The target is the bacterial pyrroloquinoline quinone biosynthesis peptide chaperone PqqD.

Target sequence: MTTPHATPQAIPRLRRGVRCAYDRTRDTDVVLFPEGVLLLNPTASAVLDACDGATSIAAITHTLATEFHGVQATDILDLLTRLAARRVVDLD

Starting minibinder sequence: LPRRAAAPGGRFAGEADRRRQILAVSAREAAEIFADVLRQEYDEMSPEDRAYLERMIARWRRLIQ

A model of the two together, with the target as the first chain:
């Protein structure tokens, strides 16, 4: 068996029990989930905001390219693969 | 809905910034963050989310002690 990996056709969504929030005390976006907390930088936060269970990674990439410069599909695929490995998102 | 472009168009984090994209925190810090988020967003949360966060806070407190 292999670790889940993201493909452009996958449609990511947050796993059950995962919540994205803003921590005003630390001025940082965070992911709250059963295994703990992840601190997010602004670009990781933007990717997770787009994970609605209805939008492919290819479409997410296209949207983020209108909001940021330097968007590479491979960076988004890698980030989502790492988040899936941490049981934060589901791919497929 | 949060405004998607509230931050100015900055550079998307590349490979050099990968370590900073997501950072895990200690159990003690996680417990503090869960509690802070619950307090800060309480009025905007569903009852289910409130109950979830309260259970997670209690769980983390037991693990720290």
């Amino acid at each position: 068996m292999t670790t889940p990996h993201a493909t452009p056709q996958a449609i990511p969504r947050l796993r059950r029990g995962v919540r994205c929030a803003y921590d005003r005390t630390r001025d940082t976006d965070v992911v709250l989930f059963p295994e703990g907390v992840l601190l997010l930088n602004p670009t990781a936060s933007a990717v997770l905001d787009a994970c609605d269970g209805a939008t492919s990674i290819a479409a997410i990439t296209h949207t983020l390219a209108t909001e940021f410069h330097g968007v590479q599909a491979t960076d988004i695929l890698d980030l989502l693969t790492r988040l899936a490995a941490r049981r934060v998102v589901d791919l497929d | 809905l949060p405004r998607r472009a509230a931050a100015p168009g900055g550079r998307f984090a590349g490979e050099a910034d990968r370590r900073r994209q997501i950072l895990a925190v200690s159990a003690r810090e996680a417990a503090e963050i869960f509690a802070d988020v619950l307090r800060q967003e309480y009025d905007e949360m569903s009852p289910e989310d409130r109950a979830y966060l309260e259970r997670m806070i209690a769980r983390w407190r037991r693990l720290i002690q």

All structures, and every verdict on whether a mutation strengthens, weakens or maintains binding, are computed rather than measured.

## Variant 1: E41Y

Glu41, in the binder's first helix, forms a salt bridge with target Arg19. With E41Y the modelled interface improves greatly, and this variant becomes the running best.

The tyrosine gives up the salt bridge, lies against target Tyr22 and Arg24, and hydrogen-bonds to the Tyr22 backbone. A ring that covers surface while placing a hydroxyl probably suits this spot better than an ion pair. New hydrogen bonds from binder Arg3 and Arg4 may also contribute.

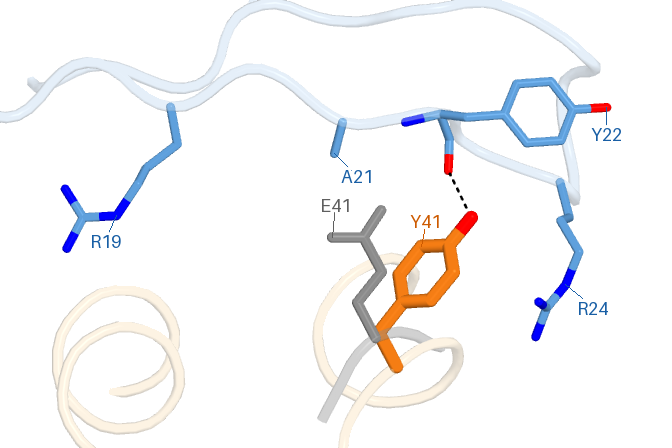
E41Y with target Arg19, Ala21, Tyr22 and Arg24; in close-ups the old side chain is gray, the new one orange and target residues blue. Only one of the repeated predictions is pictured each time, with dashes for its possible hydrogen bonds; some don't hold up in repeat predictions, and the text doesn't count them.

## Variant 2: D17N

D17N removes the charge from a binder loop residue that only grazes target Asn41. The variant scores level with the running best and is not kept. Asn17 remains at the fringe of target Asn41 and Thr43, where charge seems to matter little.

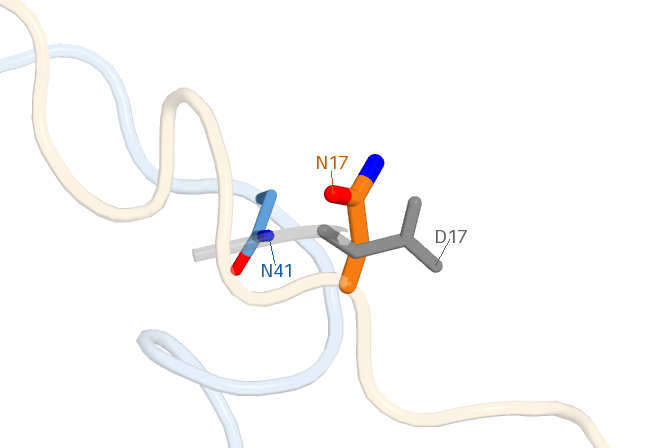
D17N near target Asn41, with the old binder laid onto the new pose.

## Variant 3: Q21N

Q21N shortens a binder loop residue that pairs backbone to backbone with target Asn41, contacts Ala44 and Leu79, and hydrogen-bonds to Arg82. The mutation is predicted to be tolerated, without gain, so Gln21 stays. Asparagine no longer reaches Leu79 but keeps the hydrogen bonds, which may be why the shortening has little effect.

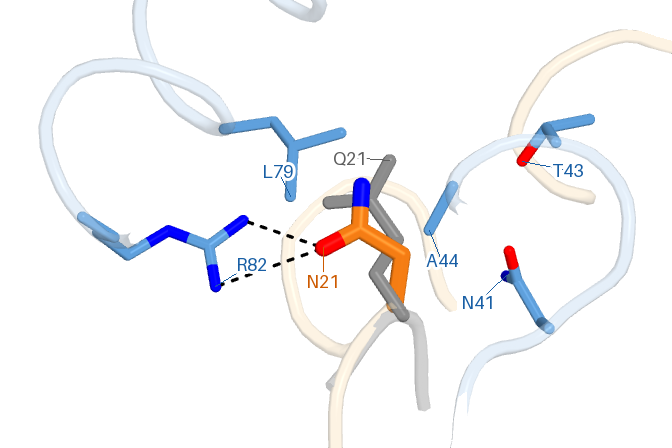
Q21N among target Asn41, Thr43, Ala44, Leu79 and Arg82.

## Variant 4: Y52F/W60F

Both mutations lie in the binder's second helix. Tyr52 touches target Gly17 and Arg19 and hydrogen-bonds to the backbones of Gly17, Leu32 and Phe33, while Trp60 rests on target Glu35 and Gly36. Y52F/W60F comes out ahead in the prediction and joins E41Y in the running best.

Phe52 nestles against target Arg19, Leu32, Phe33 and Pro34, and binder Met56 also meets Pro34. Phe60 keeps the tryptophan's partners. Losing the hydroxyl may let the ring at 52 settle into a largely nonpolar patch, but neither mutation is tested alone, so the credit belongs to the pair.

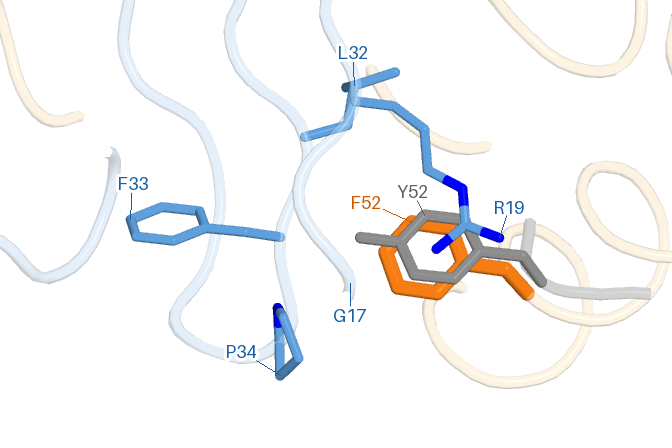
Y52F with target Gly17, Arg19, Leu32, Phe33 and Pro34.

## Variant 5: R11N/R20N

R11N/R20N replaces two binder loop arginines with only glancing contacts, Arg11 to target Thr43, Phe68 and His69, and Arg20 to target Asn41. The prediction hardly moves, and the pair is dropped. The asparagines are just as loosely engaged, near His69 and Asn41 respectively, suggesting that neither arginine contributes much.

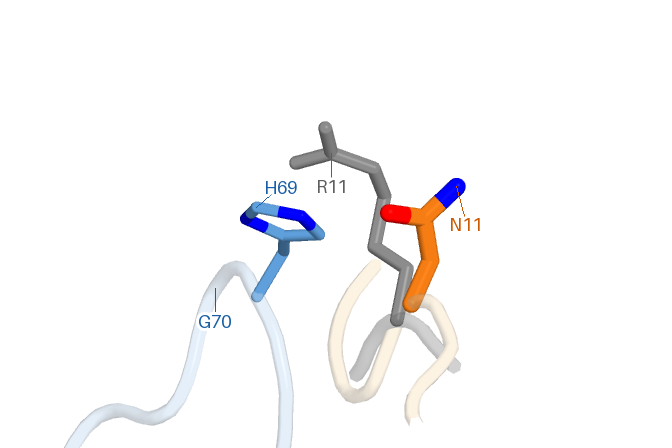
R11N near target His69 and Gly70.

## Variant 6: D17N

D17N returns on the current running best, where binder Asp17 is modelled closer in, touching target Thr43 and hydrogen-bonding to it and to Asn41. The two designs score about the same, and aspartate remains. The similarly sized amide preserves the hydrogen bonds, so they apparently need no negative charge.

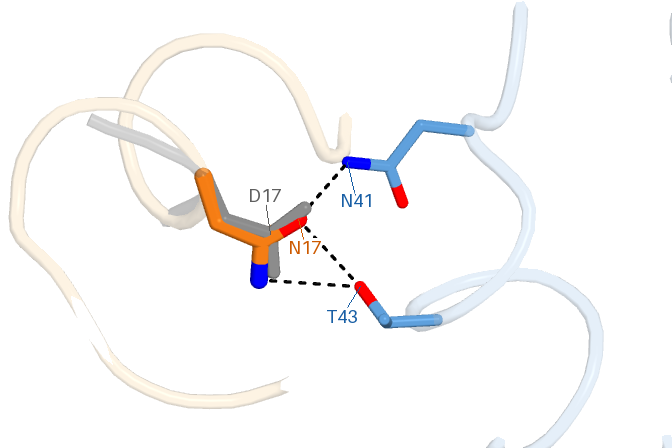
D17N beside target Asn41 and Thr43.

## Variant 7: E32R

Glu32, on the binder's first helix, makes a salt bridge with target Arg26, and E32R reverses its charge. The reversal is predicted to be neutral and is not carried forward. Arg32 puts a like charge near Arg26, but flexible side chains and screening by water could soften the repulsion. This salt bridge appears dispensable.

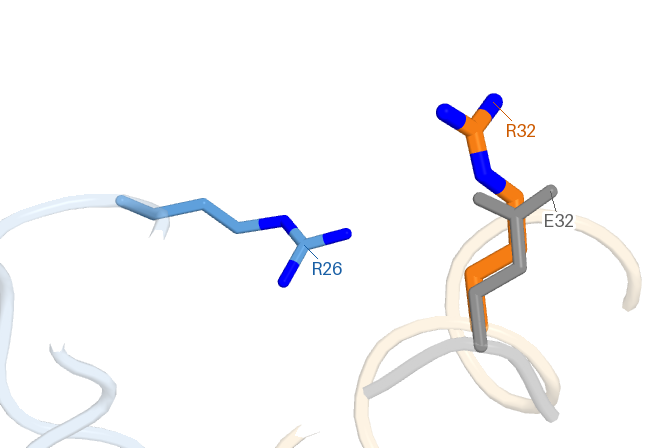
E32R next to target Arg26.

## Variant 8: R4S

Near the binder's N-terminus, Arg4 leans on target Tyr22, forms a salt bridge and a hydrogen bond with Asp27, and bonds through its own backbone to Asp29. R4S scores on a par with the running best, which stands.

Serine loses Asp27 but retains the other contacts and adds a side-chain hydrogen bond to Asp29, perhaps an even trade. The salt bridges from binder Glu29 and Glu32 to target Arg26 also disappear at no evident cost.

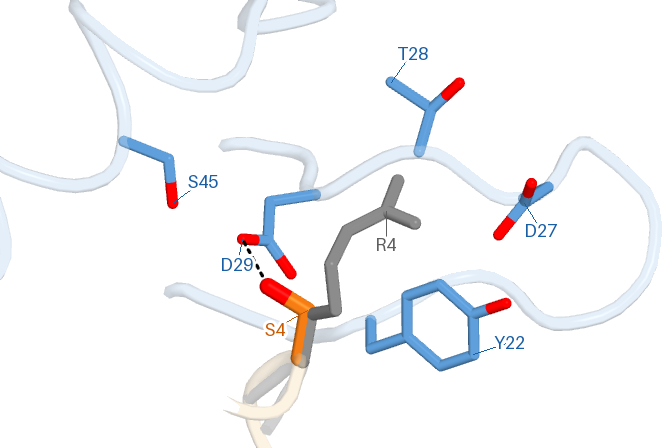
R4S with target Tyr22, Asp27, Thr28, Asp29 and Ser45.

## Variant 9: F12L/Q21N

F12L/Q21N trims two binder loop residues. Phe12 contacts target Thr43, Val47, Phe68 and Val71 and pairs with the His69 backbone. Gln21 touches target Asn41, Ala44 and Leu79 and hydrogen-bonds to Asn41, Thr43 and Arg82. The modelled interface neither improves nor deteriorates, and neither mutation is kept.

Leu12 retains only Phe68, while Asn21 holds on to Asn41, Leu79 and Arg82. The contacts do not explain why so much can be shed without penalty.

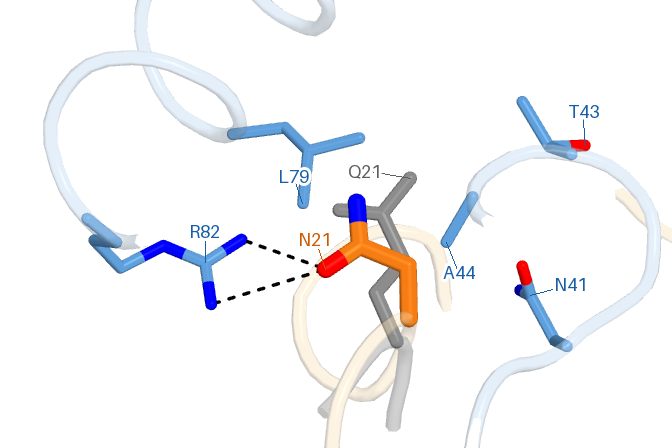
Q21N, made alongside F12L, with target Asn41, Thr43, Ala44, Leu79 and Arg82.

## Variant 10: R20P

Binder Arg20 sits in the loop leading into the binder's short strand and merely brushes target Asn41. R20P is predicted to be advantageous and enters the running best.

Proline fits against target Thr43, Ala44, Asp75 and Leu79. The surrounding loop rearranges too, with binder Phe12 moving to target Leu40 and Asn41 and binder Arg18 reaching His69. Since asparagine at 20 brings no gain in R11N/R20N, the benefit probably comes from proline's compact ring and restricted backbone more than from removing the charge.

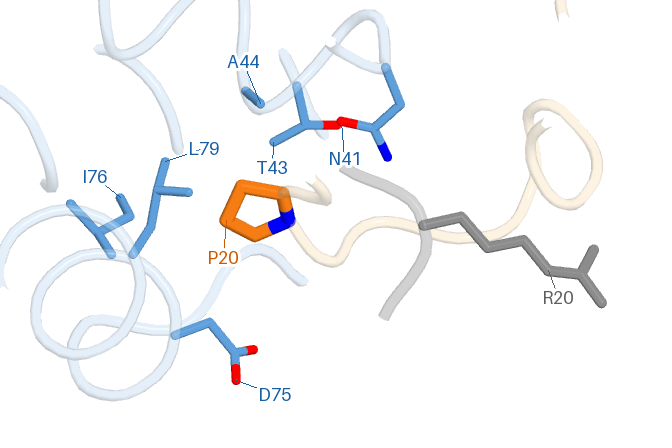
R20P with target Asn41, Thr43, Ala44, Asp75, Ile76 and Leu79, the old binder laid onto the new pose.

## Variant 11: F52W

F52W enlarges the binder ring that sits against target Arg19, Leu32, Phe33 and Pro34. The result is a tie in the prediction, so Phe52 stays. Tryptophan keeps all these partners except Pro34, which binder Met56 also loses. The patch seems to accommodate a larger aromatic without rewarding it.

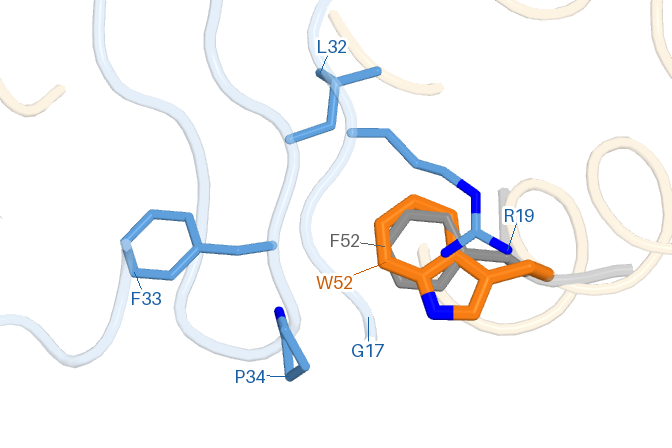
F52W with target Gly17, Arg19, Leu32, Phe33 and Pro34.

## Variant 12: F60R

Binder Phe60 covers Glu35 and Gly36 in a target loop, and F60R puts a flexible, charged side chain in its place. The modelled interface deteriorates, and phenylalanine is retained.

Arginine hydrogen-bonds to the backbones of target Pro34 and Glu35, but it loses the ring's packing and forms no salt bridge with Glu35. Those hydrogen bonds, which must compete with water, are likely poor compensation for a flat face against the loop.

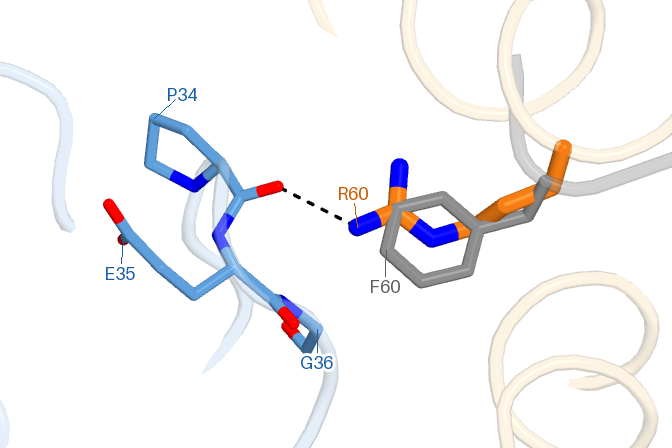
F60R beside target Pro34, Glu35 and Gly36.

## Variant 13: I33W

Ile33, in the binder's first helix, is seated against target Arg26, Val30 and Val37. I33W scores far below the running best and is discarded.

Tryptophan keeps those neighbors and adds target Asp23, Thr28 and Leu39. Elsewhere, binder Phe12 loses target Leu40 and Asn41, and binder Glu29 loses its salt bridge to Arg26. The bulky ring plausibly crowds a site that isoleucine already fills, disturbing the helix's fit on the target's strands. Touching more residues need not mean fitting better.

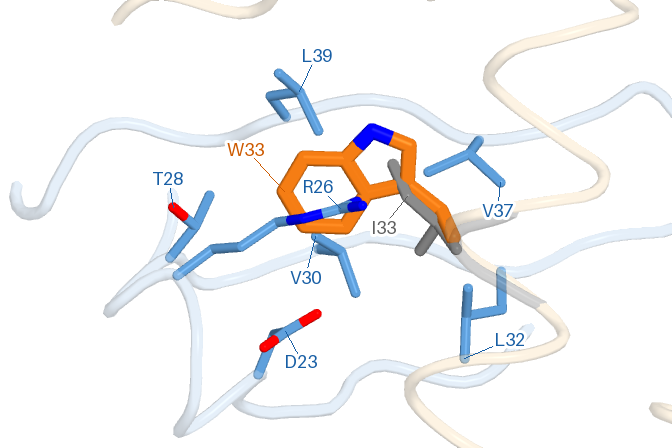
I33W among target Asp23, Arg26, Thr28, Val30, Leu32, Val37 and Leu39.

## Variant 14: F60H

F60H offers a smaller, more polar ring where binder Phe60 meets target Glu35 and Gly36. It is predicted to be tolerated but does not displace the running best. Histidine still lies against Glu35 and adds a hydrogen bond to the target's Pro34 backbone. Tryptophan, phenylalanine and histidine all rest on this loop while arginine does not, which suggests that a flat ring is the useful feature.

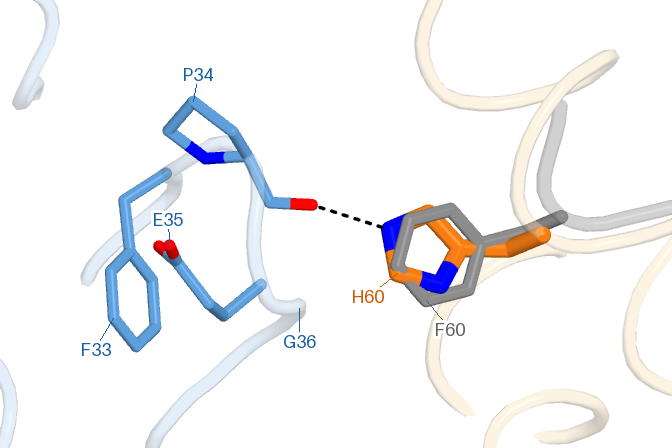
F60H with target Phe33, Pro34, Glu35 and Gly36.

## Variant 15: D17E/P20R

D17E/P20R lengthens binder Asp17, now only skimming target Asn41 and Thr43, and restores arginine where Pro20 meets target Thr43, Ala44, Asp75 and Leu79. The variant comes out behind in the prediction and is set aside.

Glu17 finds no lasting partner, and Arg20 is left with a faint contact to Asn41. Losing proline is the likely cause, given the effect of R20P alone, though a cost from D17E cannot be excluded.

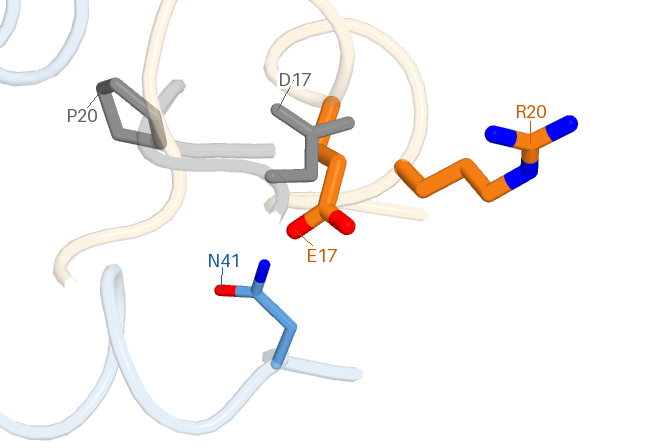
D17E/P20R near target Asn41, with the old binder laid onto the new pose.

## Variant 16: G9H

G9H adds a side chain to a binder loop glycine in marginal contact with target Asp27. Predicted binding is essentially unchanged, and glycine stays. Histidine engages Asp27 no more firmly, so this position probably lies outside the working interface.

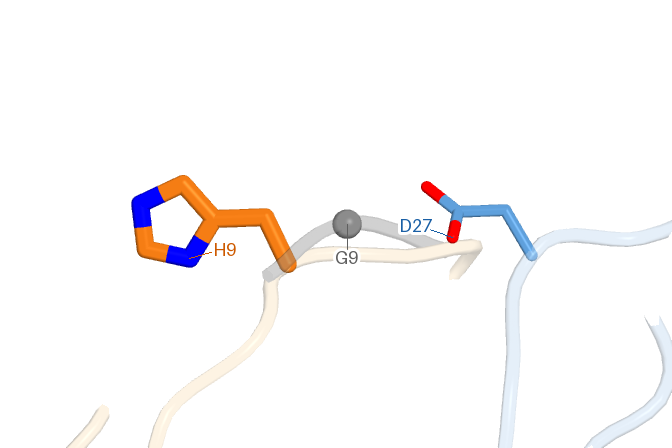
G9H near target Asp27.

## The overall best

The best design is variant 10, which carries R20P/E41Y/Y52F/W60F. It scores far above the starting design, and its interface is predicted with confidence.

Final sequence: LPRRAAAPGGRFAGEADRRPQILAVSAREAAEIFADVLRQYYDEMSPEDRAFLERMIARFRRLIQ

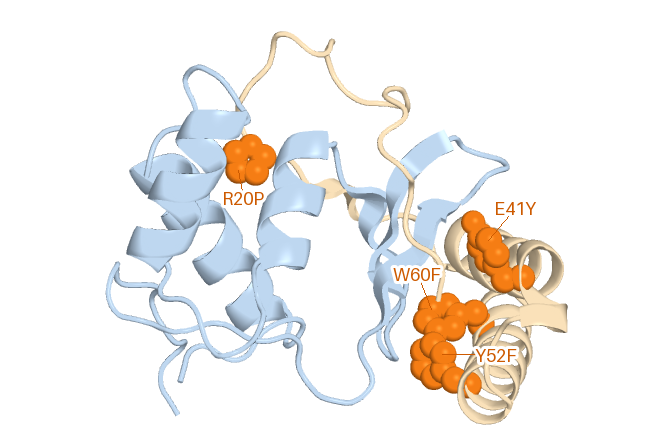
The whole final complex, with the target pale blue, the binder pale orange and side chains that differ from the start as orange spheres.

## What PqqD wants from a binder

The predictions favor a snug nonpolar core flanked by rings. In the models, binder Leu23 and Val25 pair with the backbones of target Leu39 and Val37, Ile22 meets target Leu79 and Leu83, and Ala30 and Phe34 cover Val37, although no variant tests these positions. Beside them, binder position 33 strongly favors isoleucine over bulky tryptophan.

Around that core, the favored binder residues are tyrosine at 41 against target Tyr22 and Arg24, proline at 20 against the target helices bearing Thr43 and Leu79, phenylalanine or tryptophan at 52 beside target Leu32 and Phe33, and phenylalanine or histidine at 60 on the target's Glu35 loop.

Binder positions 4, 9, 11, 12, 17, 21 and 32 accept the substitutions tried, with no predicted gain. The changes to avoid, according to the predictions, are overfilling position 33, giving up Pro20, and trading the ring at 60 for arginine.